The surface this nanobody covers on its target, a MerR family transcriptional regulator from Gammaproteobacteria, is mostly helical. It takes in the N-terminal helix, the acidic loop after it, and helices further along the chain.

Target sequence: MQTAKLDEIITGILEEDERFSLGDLCRACCLPAEQLLEMVDEGIIEPLDYQQTTTAWQFAGNSVVRVRTVIRLQQDLGINLAGAALAVELLDEIKVLRGSLRRGEHDH

Starting nanobody: QVQLQESGGGLVQAGSSLRLACAATGSTSGILVIGWYRQAPGKQRGMVAIITILGSLRYADSVKGRFTISRDNAKNTVYLQMNSLKPEDTATYYCHAAAPGRNILDLGFDHYWGQGTQVTVSS

This is the structural model for those sequences.
Amino acid sequence: MQTAKLDEIITGILEEDERFSLGDLCRACCLPAEQLLEMVDEGIIEPLDYQQTTTAWQFAGNSVVRVRTVIRLQQDLGINLAGAALAVELLDEIKVLRGSLRRGEHDH
Amino acid sequence: QVQLQESGGGLVQAGSSLRLACAATGSTSGILVIGWYRQAPGKQRGMVAIITILGSLRYADSVKGRFTISRDNAKNTVYLQMNSLKPEDTATYYCHAAAPGRNILDLGFDHYWGQGTQVTVSS
């Protein structure tokens, strides 16, 4: 089975059915809540409903991958959280551009 | 790095049951999903059942109601209970796990596979 198809299956399950509490993210990422709350403030991860109390917040399953990427950027490159947040946004955009594979004239 | 070892396959008659086990060793704390795929000769490998780190379950339509995936976290082992087996279930069954990818330049997954265990269901 091709890696891209596996990634699609796993992403779909995590996004559609998984709802991580803040505590679930702490355990899955091995991080204290304070660090995850900073990432929420920076827009790296986003609860599905901000108006809930933090104990009732739910995150989509892809939040685990985003948190891990930010931590690795900070550790590997020594950049601050705001820099890591920007880097993740740029990586998202690069992934979209690579996926499109389009250089057509209809892109205006 | 994660290693997966399947066990429990065999030759059984239609209507029988089998229980597959997949033991995970190594760096297992990062596993987000683990489950079973199967491949019959001449066919593509397809999803059978998946269990997530939070316990959400997914099954292929062809096995719903007959197969049950479960996990024993203390043993880092995932089970596939296969009931009411049909000849169409004959395949090599592979354990699979996915963790966040080590390639920092993308947001994909690292994938780990066992060697596979044969399940043969005779009519």

Every structure and outcome here is a computed view of the interface, not a measurement. Numbering runs sequentially along each chain, without an antibody scheme. All mutations are in the nanobody, each made on the working design, meaning the best so far.

The first mutant is R to N at position 58 in CDR2, where arginine rests on target I13 and D17, forming a salt bridge with the latter. The change is predicted to be tolerated. Asparagine keeps only I13, so the bridge appears dispensable.

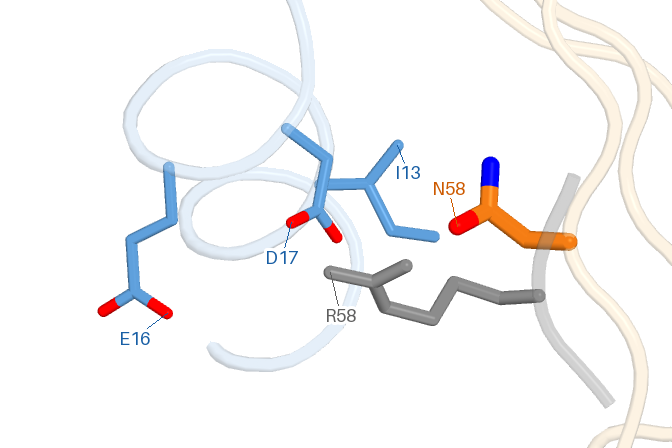
R to N at position 58, with the old side chain gray, the new one orange, and target I13, E16 and D17 blue. Here and below, any dashes link polar atoms that lie close in one sampled model; the text counts only contacts that most of the models share.

Next come L to E at position 54, S to K at 56 and H to Y at 111. L54 touches target E18, F20 and D24, S56 hydrogen-bonds to E18, and H111 meets L6 and D7. The combination is predicted to be severely damaging, and no reliable binding pose emerges. Placing glutamate beside acidic residues is one possible cause.

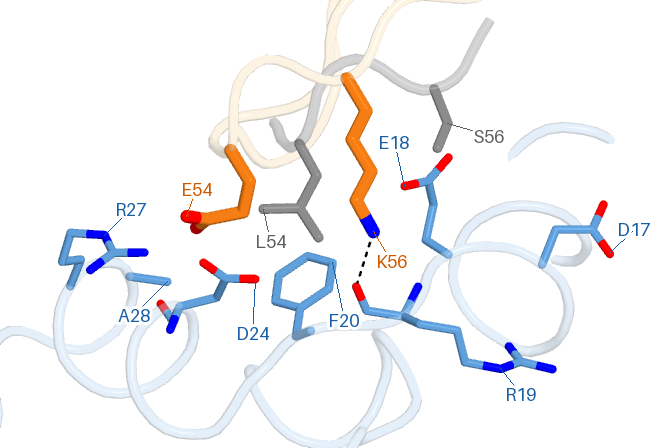
L to E at 54 and S to K at 56, near target E18, F20 and D24.

F to G at position 109 changes a CDR3 residue lying against target D7, I10, L14 and V65. This is expected to reduce affinity sharply. The nanobody can no longer be placed with confidence, suggesting that the ring anchors it on this largely hydrophobic patch.

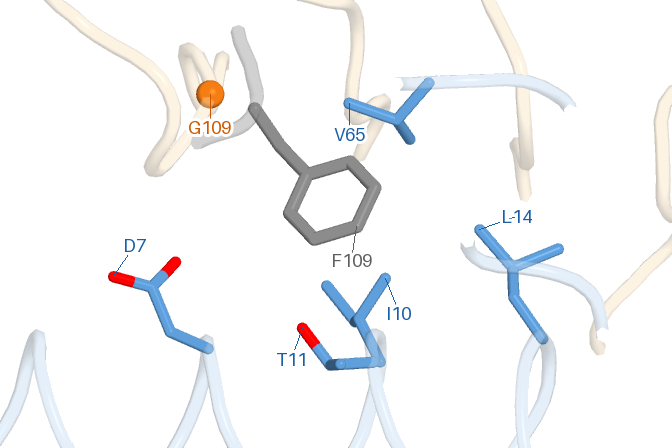
F to G at 109, with target D7, I10, L14 and V65.

D to S at position 106, which has no stable target contact, is predicted to be harmless. Serine finds no steady partner either, which probably explains the indifference.

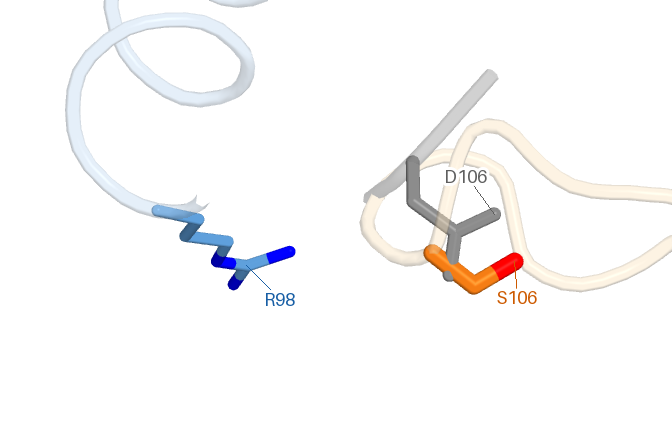
D to S at 106, near target R98.

L to R at position 107 replaces a leucine touching target T69. Predicted affinity hardly moves. Arginine pairs with target D92 but also approaches target R66, so attraction and repulsion may cancel.

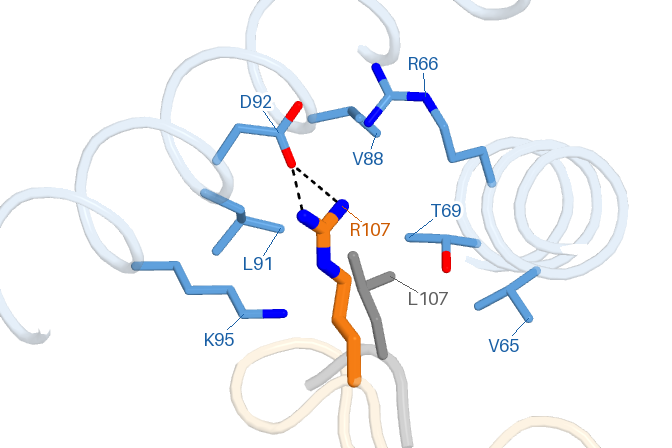
L to R at 107, with target R66, T69 and D92.

Another mutant combines R to A at position 58, L to I at 105 and F to E at 109. R58 contacts target I13 and D17, L105 grazes L91 and R98, and F109 covers the patch around I10. Together they are predicted to be very harmful, leaving no trustworthy pose. Losing F109 is the likeliest cause, given the glycine result, though it is not isolated here.

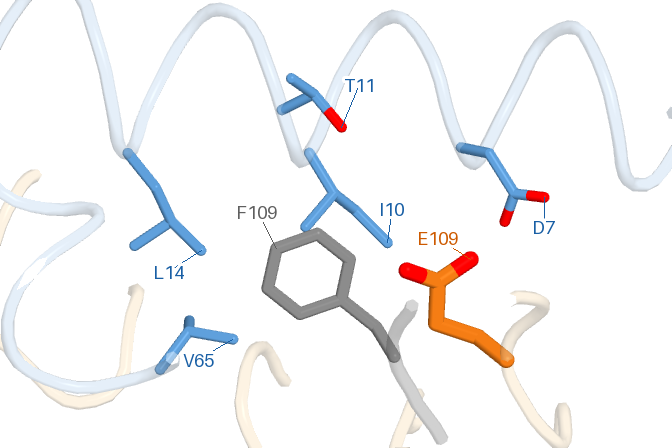
F to E at 109, with target D7, I10 and L14.

T to L at position 52 replaces a threonine hydrogen-bonded to target E18. It is predicted to be advantageous and enters the working design. Leucine reaches target I13, L14 and E18, while the backbone at nanobody G55 and S56 now bonds to E18. In this arrangement of the loops, the extra packing seems to come without leaving the carboxylate unpartnered.

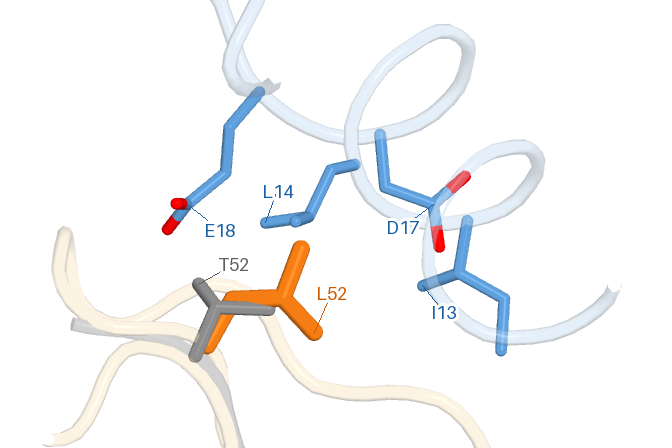
T to L at 52, with target I13, L14 and E18.

I to V at position 104 arrives with G to S at 108 and H to F at 111. I104 touches target R72, G108 brushes D7 and V65, and H111 rests on L6 and bonds to D7. The set is expected to reduce affinity. Valine retains R72 and serine skims V65, while phenylalanine meets D7 and I10 without the hydrogen bond, a loss that may contribute.

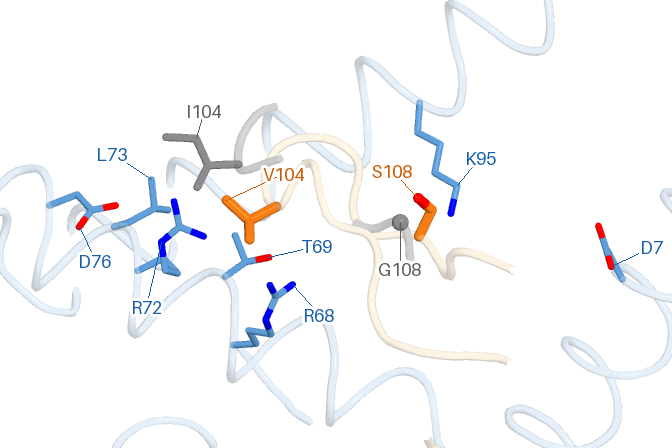
I to V at 104 and G to S at 108, with target D7 and R72.

Within CDR2, the next mutant has I to V at position 53, S to G at 56 and R to K at 58. I53 touches target F20, S56 bonds to D17 and E18, and R58 bridges to E16 and D17. The prediction is strongly damaging. Valine keeps F20 and lysine keeps D17, but glycine scarcely reaches E18. A thinner polar network along the acidic loop could be responsible.

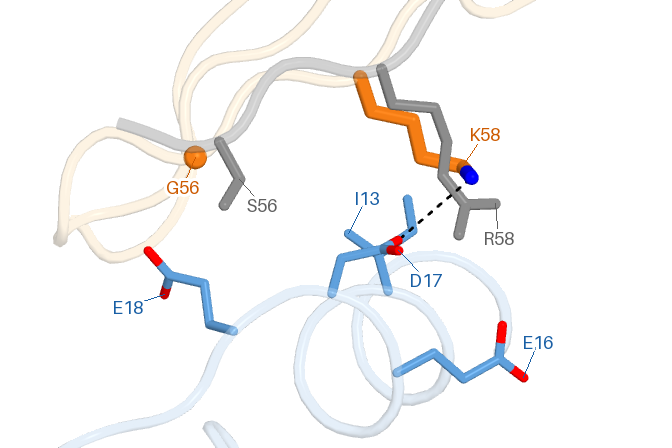
R to K at 58 and S to G at 56, with target E16, D17 and E18.

G to P at position 101 alters a CDR3 residue with no lasting target contact. This is expected to enhance affinity and is carried forward. The proline backbone bonds to target R72, and nanobody G30 gains a backbone bond to target R68. Proline may hold the loop in a suitable shape.

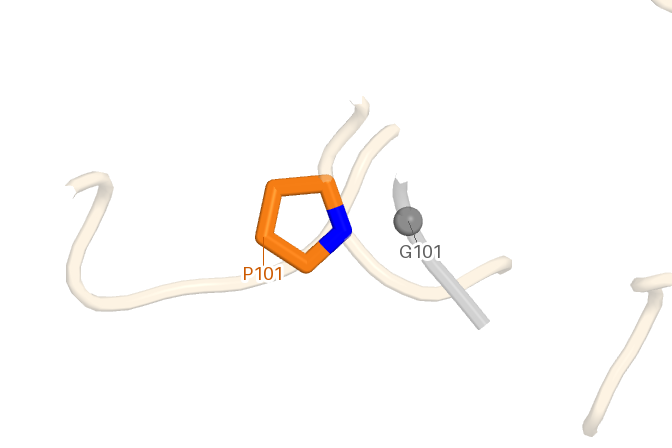
G to P at 101, with no target residue near enough to draw.

Then come L to T at position 52, P to L at 100 and I to L at 104. L52 contacts target I13, D17 and E18, P100 just reaches R68, and I104 meets L73 and L91. The trio is predicted to be helpful and becomes the working design. T52 keeps I13, L100 lies against R68, and L104 spans T69, R72, L73 and L91. Nanobody I31 also gains a backbone bond to R68. Fuller packing on this helix, including its arginines' aliphatic stems, is a plausible explanation, but no single mutation can claim the gain.

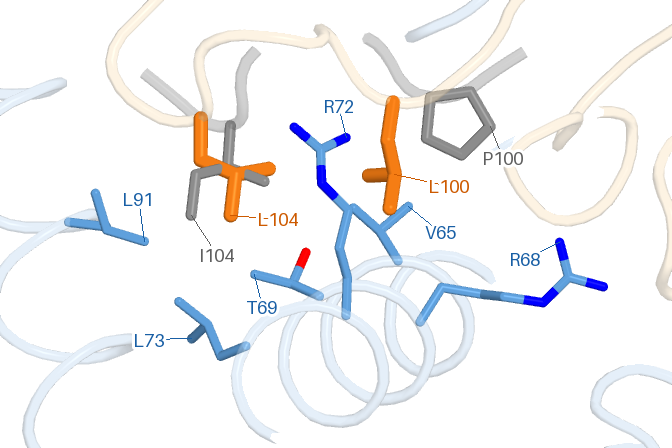
I to L at 104 and P to L at 100, with target R68, R72, L73 and L91.

R to K at position 102 is tried with L to G at 107 and H to N at 111. The nanobody's R102 backbone bonds to target R72, L107 lies along target K95, R98 and R102, and H111 meets L6 and D7. These are predicted to be tolerated, and the working design stands. Lysine only grazes R72, glycine has no steady contact, and asparagine keeps L6. The contacts do not explain why this costs so little.

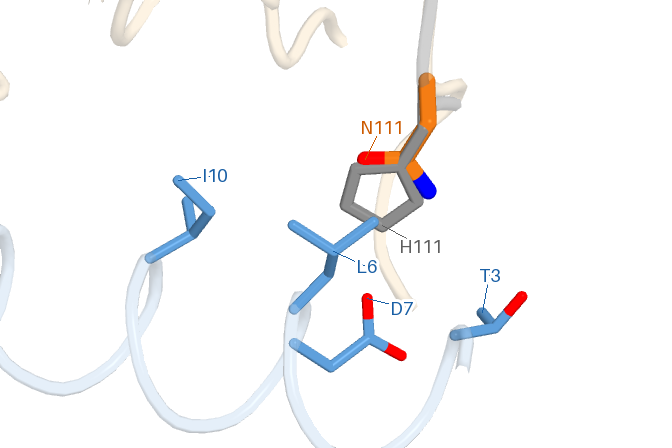
H to N at 111, with target L6 and D7.

L to W at position 100 swaps the leucine resting on target R68. A large reduction in affinity is expected. Tryptophan touches target V64, V65 and R68, but nanobody S29 and I31 lose their backbone bonds to R68, and L32 leaves V65. The bulky ring probably displaces CDR1.

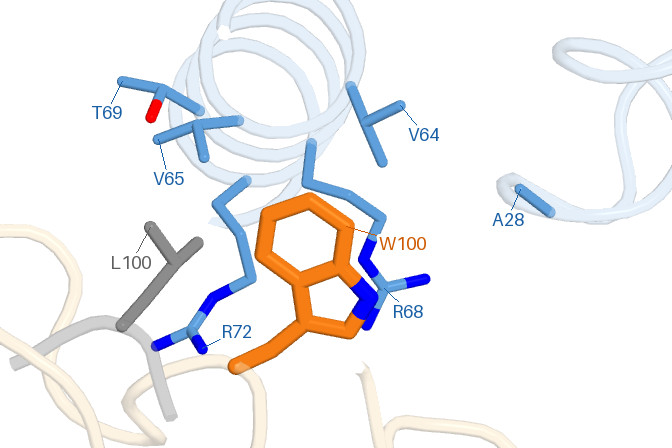
L to W at 100, with target V64, V65 and R68.

The following mutant has I to L at position 53, L to Q at 54 and N to S at 103. I53 touches target A28 and V64, L54 sits among F20, D24, L25, A28, G61 and V64, and N103 has no steady partner. It is predicted to be highly damaging. L53 and Q54 settle by target E18 and F20, and S103 bonds to R72, but CDR1 loses its R68 bonds. New hydrogen bonds apparently fail to repay that loss and the vacated hydrophobic pocket.

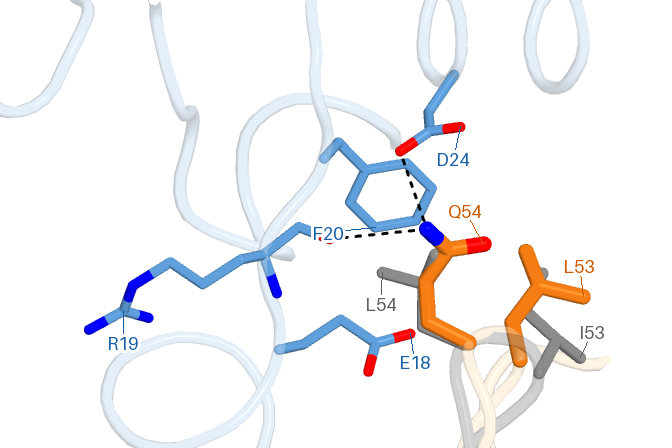
L to Q at 54 and I to L at 53 near target E18, F20 and D24, with the old binder overlaid on the new pose.

S to G at position 29 accompanies G to R at 108 and F to D at 109. The S29 backbone bonds to target R68, G108 skims D7, and F109 contacts D7, I10 and L14. Affinity is expected to fall steeply. Glycine preserves the bond and arginine meets target T3 and D7, but aspartate abandons the ring's packing and puts negative charge near D7, which fits the other substitutions at 109.

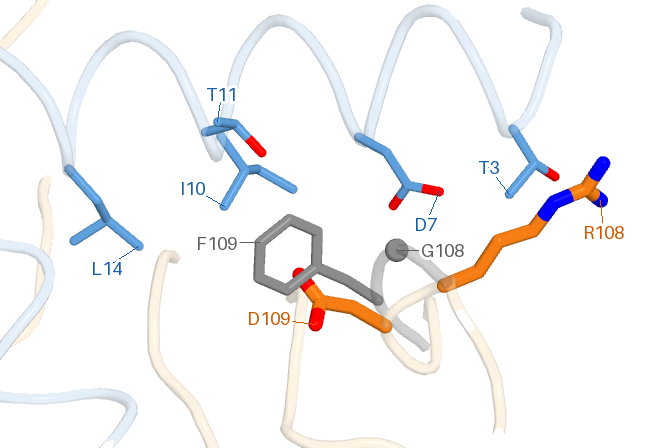
F to D at 109 and G to R at 108, with target T3, D7 and I10.

Next are S to R at position 56, N to Y at 103 and L to Y at 104. S56 contacts target I13 and E18, N103 lacks a stable contact, and L104 occupies the patch around L73. The result is predicted to be harmful. Arginine bridges to E18, Y103 stays unengaged, and Y104 bonds to target R72, L73 and D76, while L54 loses target L25. These contacts offer no clear explanation.

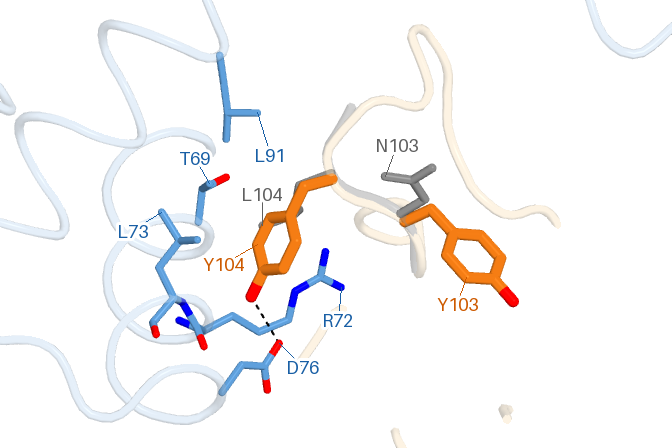
L to Y at 104 and N to Y at 103, with target R72, L73 and D76.

L to F at position 32 joins L to M at 54 and H to V at 111. L32 touches target V65, L54 fills the pocket by F20, and H111 meets L6 and D7. This is predicted to be very damaging, with no dependable pose. All the replacements are hydrophobic, so shape may matter, though the culprit is unknown.

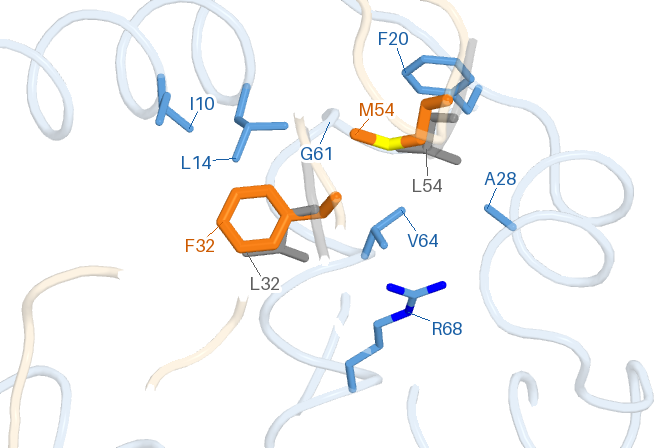
L to M at 54 and L to F at 32, with target L14, F20, A28 and V64.

T to L at position 52 comes up again, with threonine now touching only target I13. This time it is expected to reduce affinity greatly. Leucine adds target E18, but CDR1 loses its R68 bonds and V65 contact. The mutation that helped earlier seems to favor a placement that conflicts with the contacts formed since CDR3 changed.

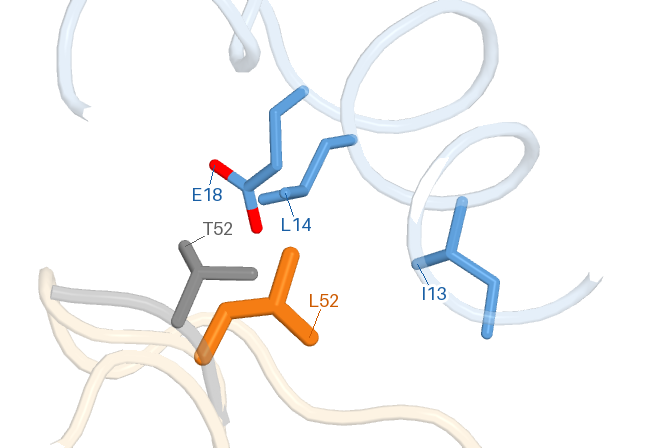
T to L at 52, with target I13, L14 and E18.

The best design overall therefore carries P to L at position 100, G to P at 101 and I to L at 104, with position 52 back at threonine. It is predicted to be far better than the start, with a confidently modelled interface.

Final sequence: QVQLQESGGGLVQAGSSLRLACAATGSTSGILVIGWYRQAPGKQRGMVAIITILGSLRYADSVKGRFTISRDNAKNTVYLQMNSLKPEDTATYYCHAAALPRNLLDLGFDHYWGQGTQVTVSS

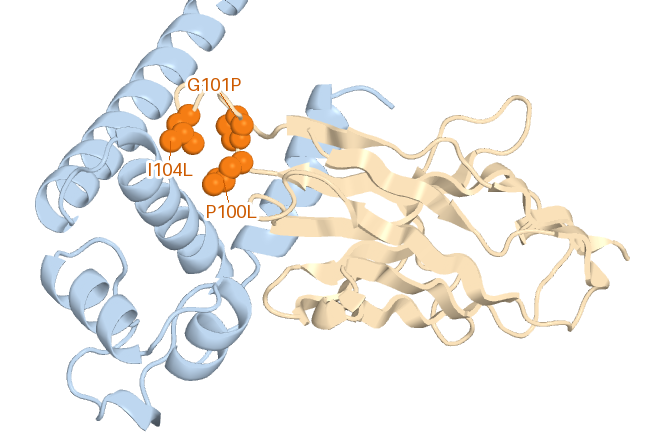
The final complex, with the target pale blue, the nanobody pale orange, and side chains differing from the start as orange spheres.

Against this target, the predictions favor well-fitted hydrophobic side chains: F109 on target I10 and L14, L54 in the pocket around target F20, A28 and V64, and L104 on target L73 and L91. The evidence for 54 and 104 comes only from combined mutations. They also favor proline at 101, a medium-sized aliphatic residue at 100, and backbone hydrogen bonds to target R68 and R72, with S56 retained as a partner for target E18. Positions 58, 106 and 107 accept at least some substitutions.

The predictions argue against removing the ring at 109, putting tryptophan at 100, or, less certainly, making 54 polar. Extra contacts are a poor trade when CDR1 loses its hold on target R68, and the choice at 52 depends on context, with threonine preferred alongside the final CDR3.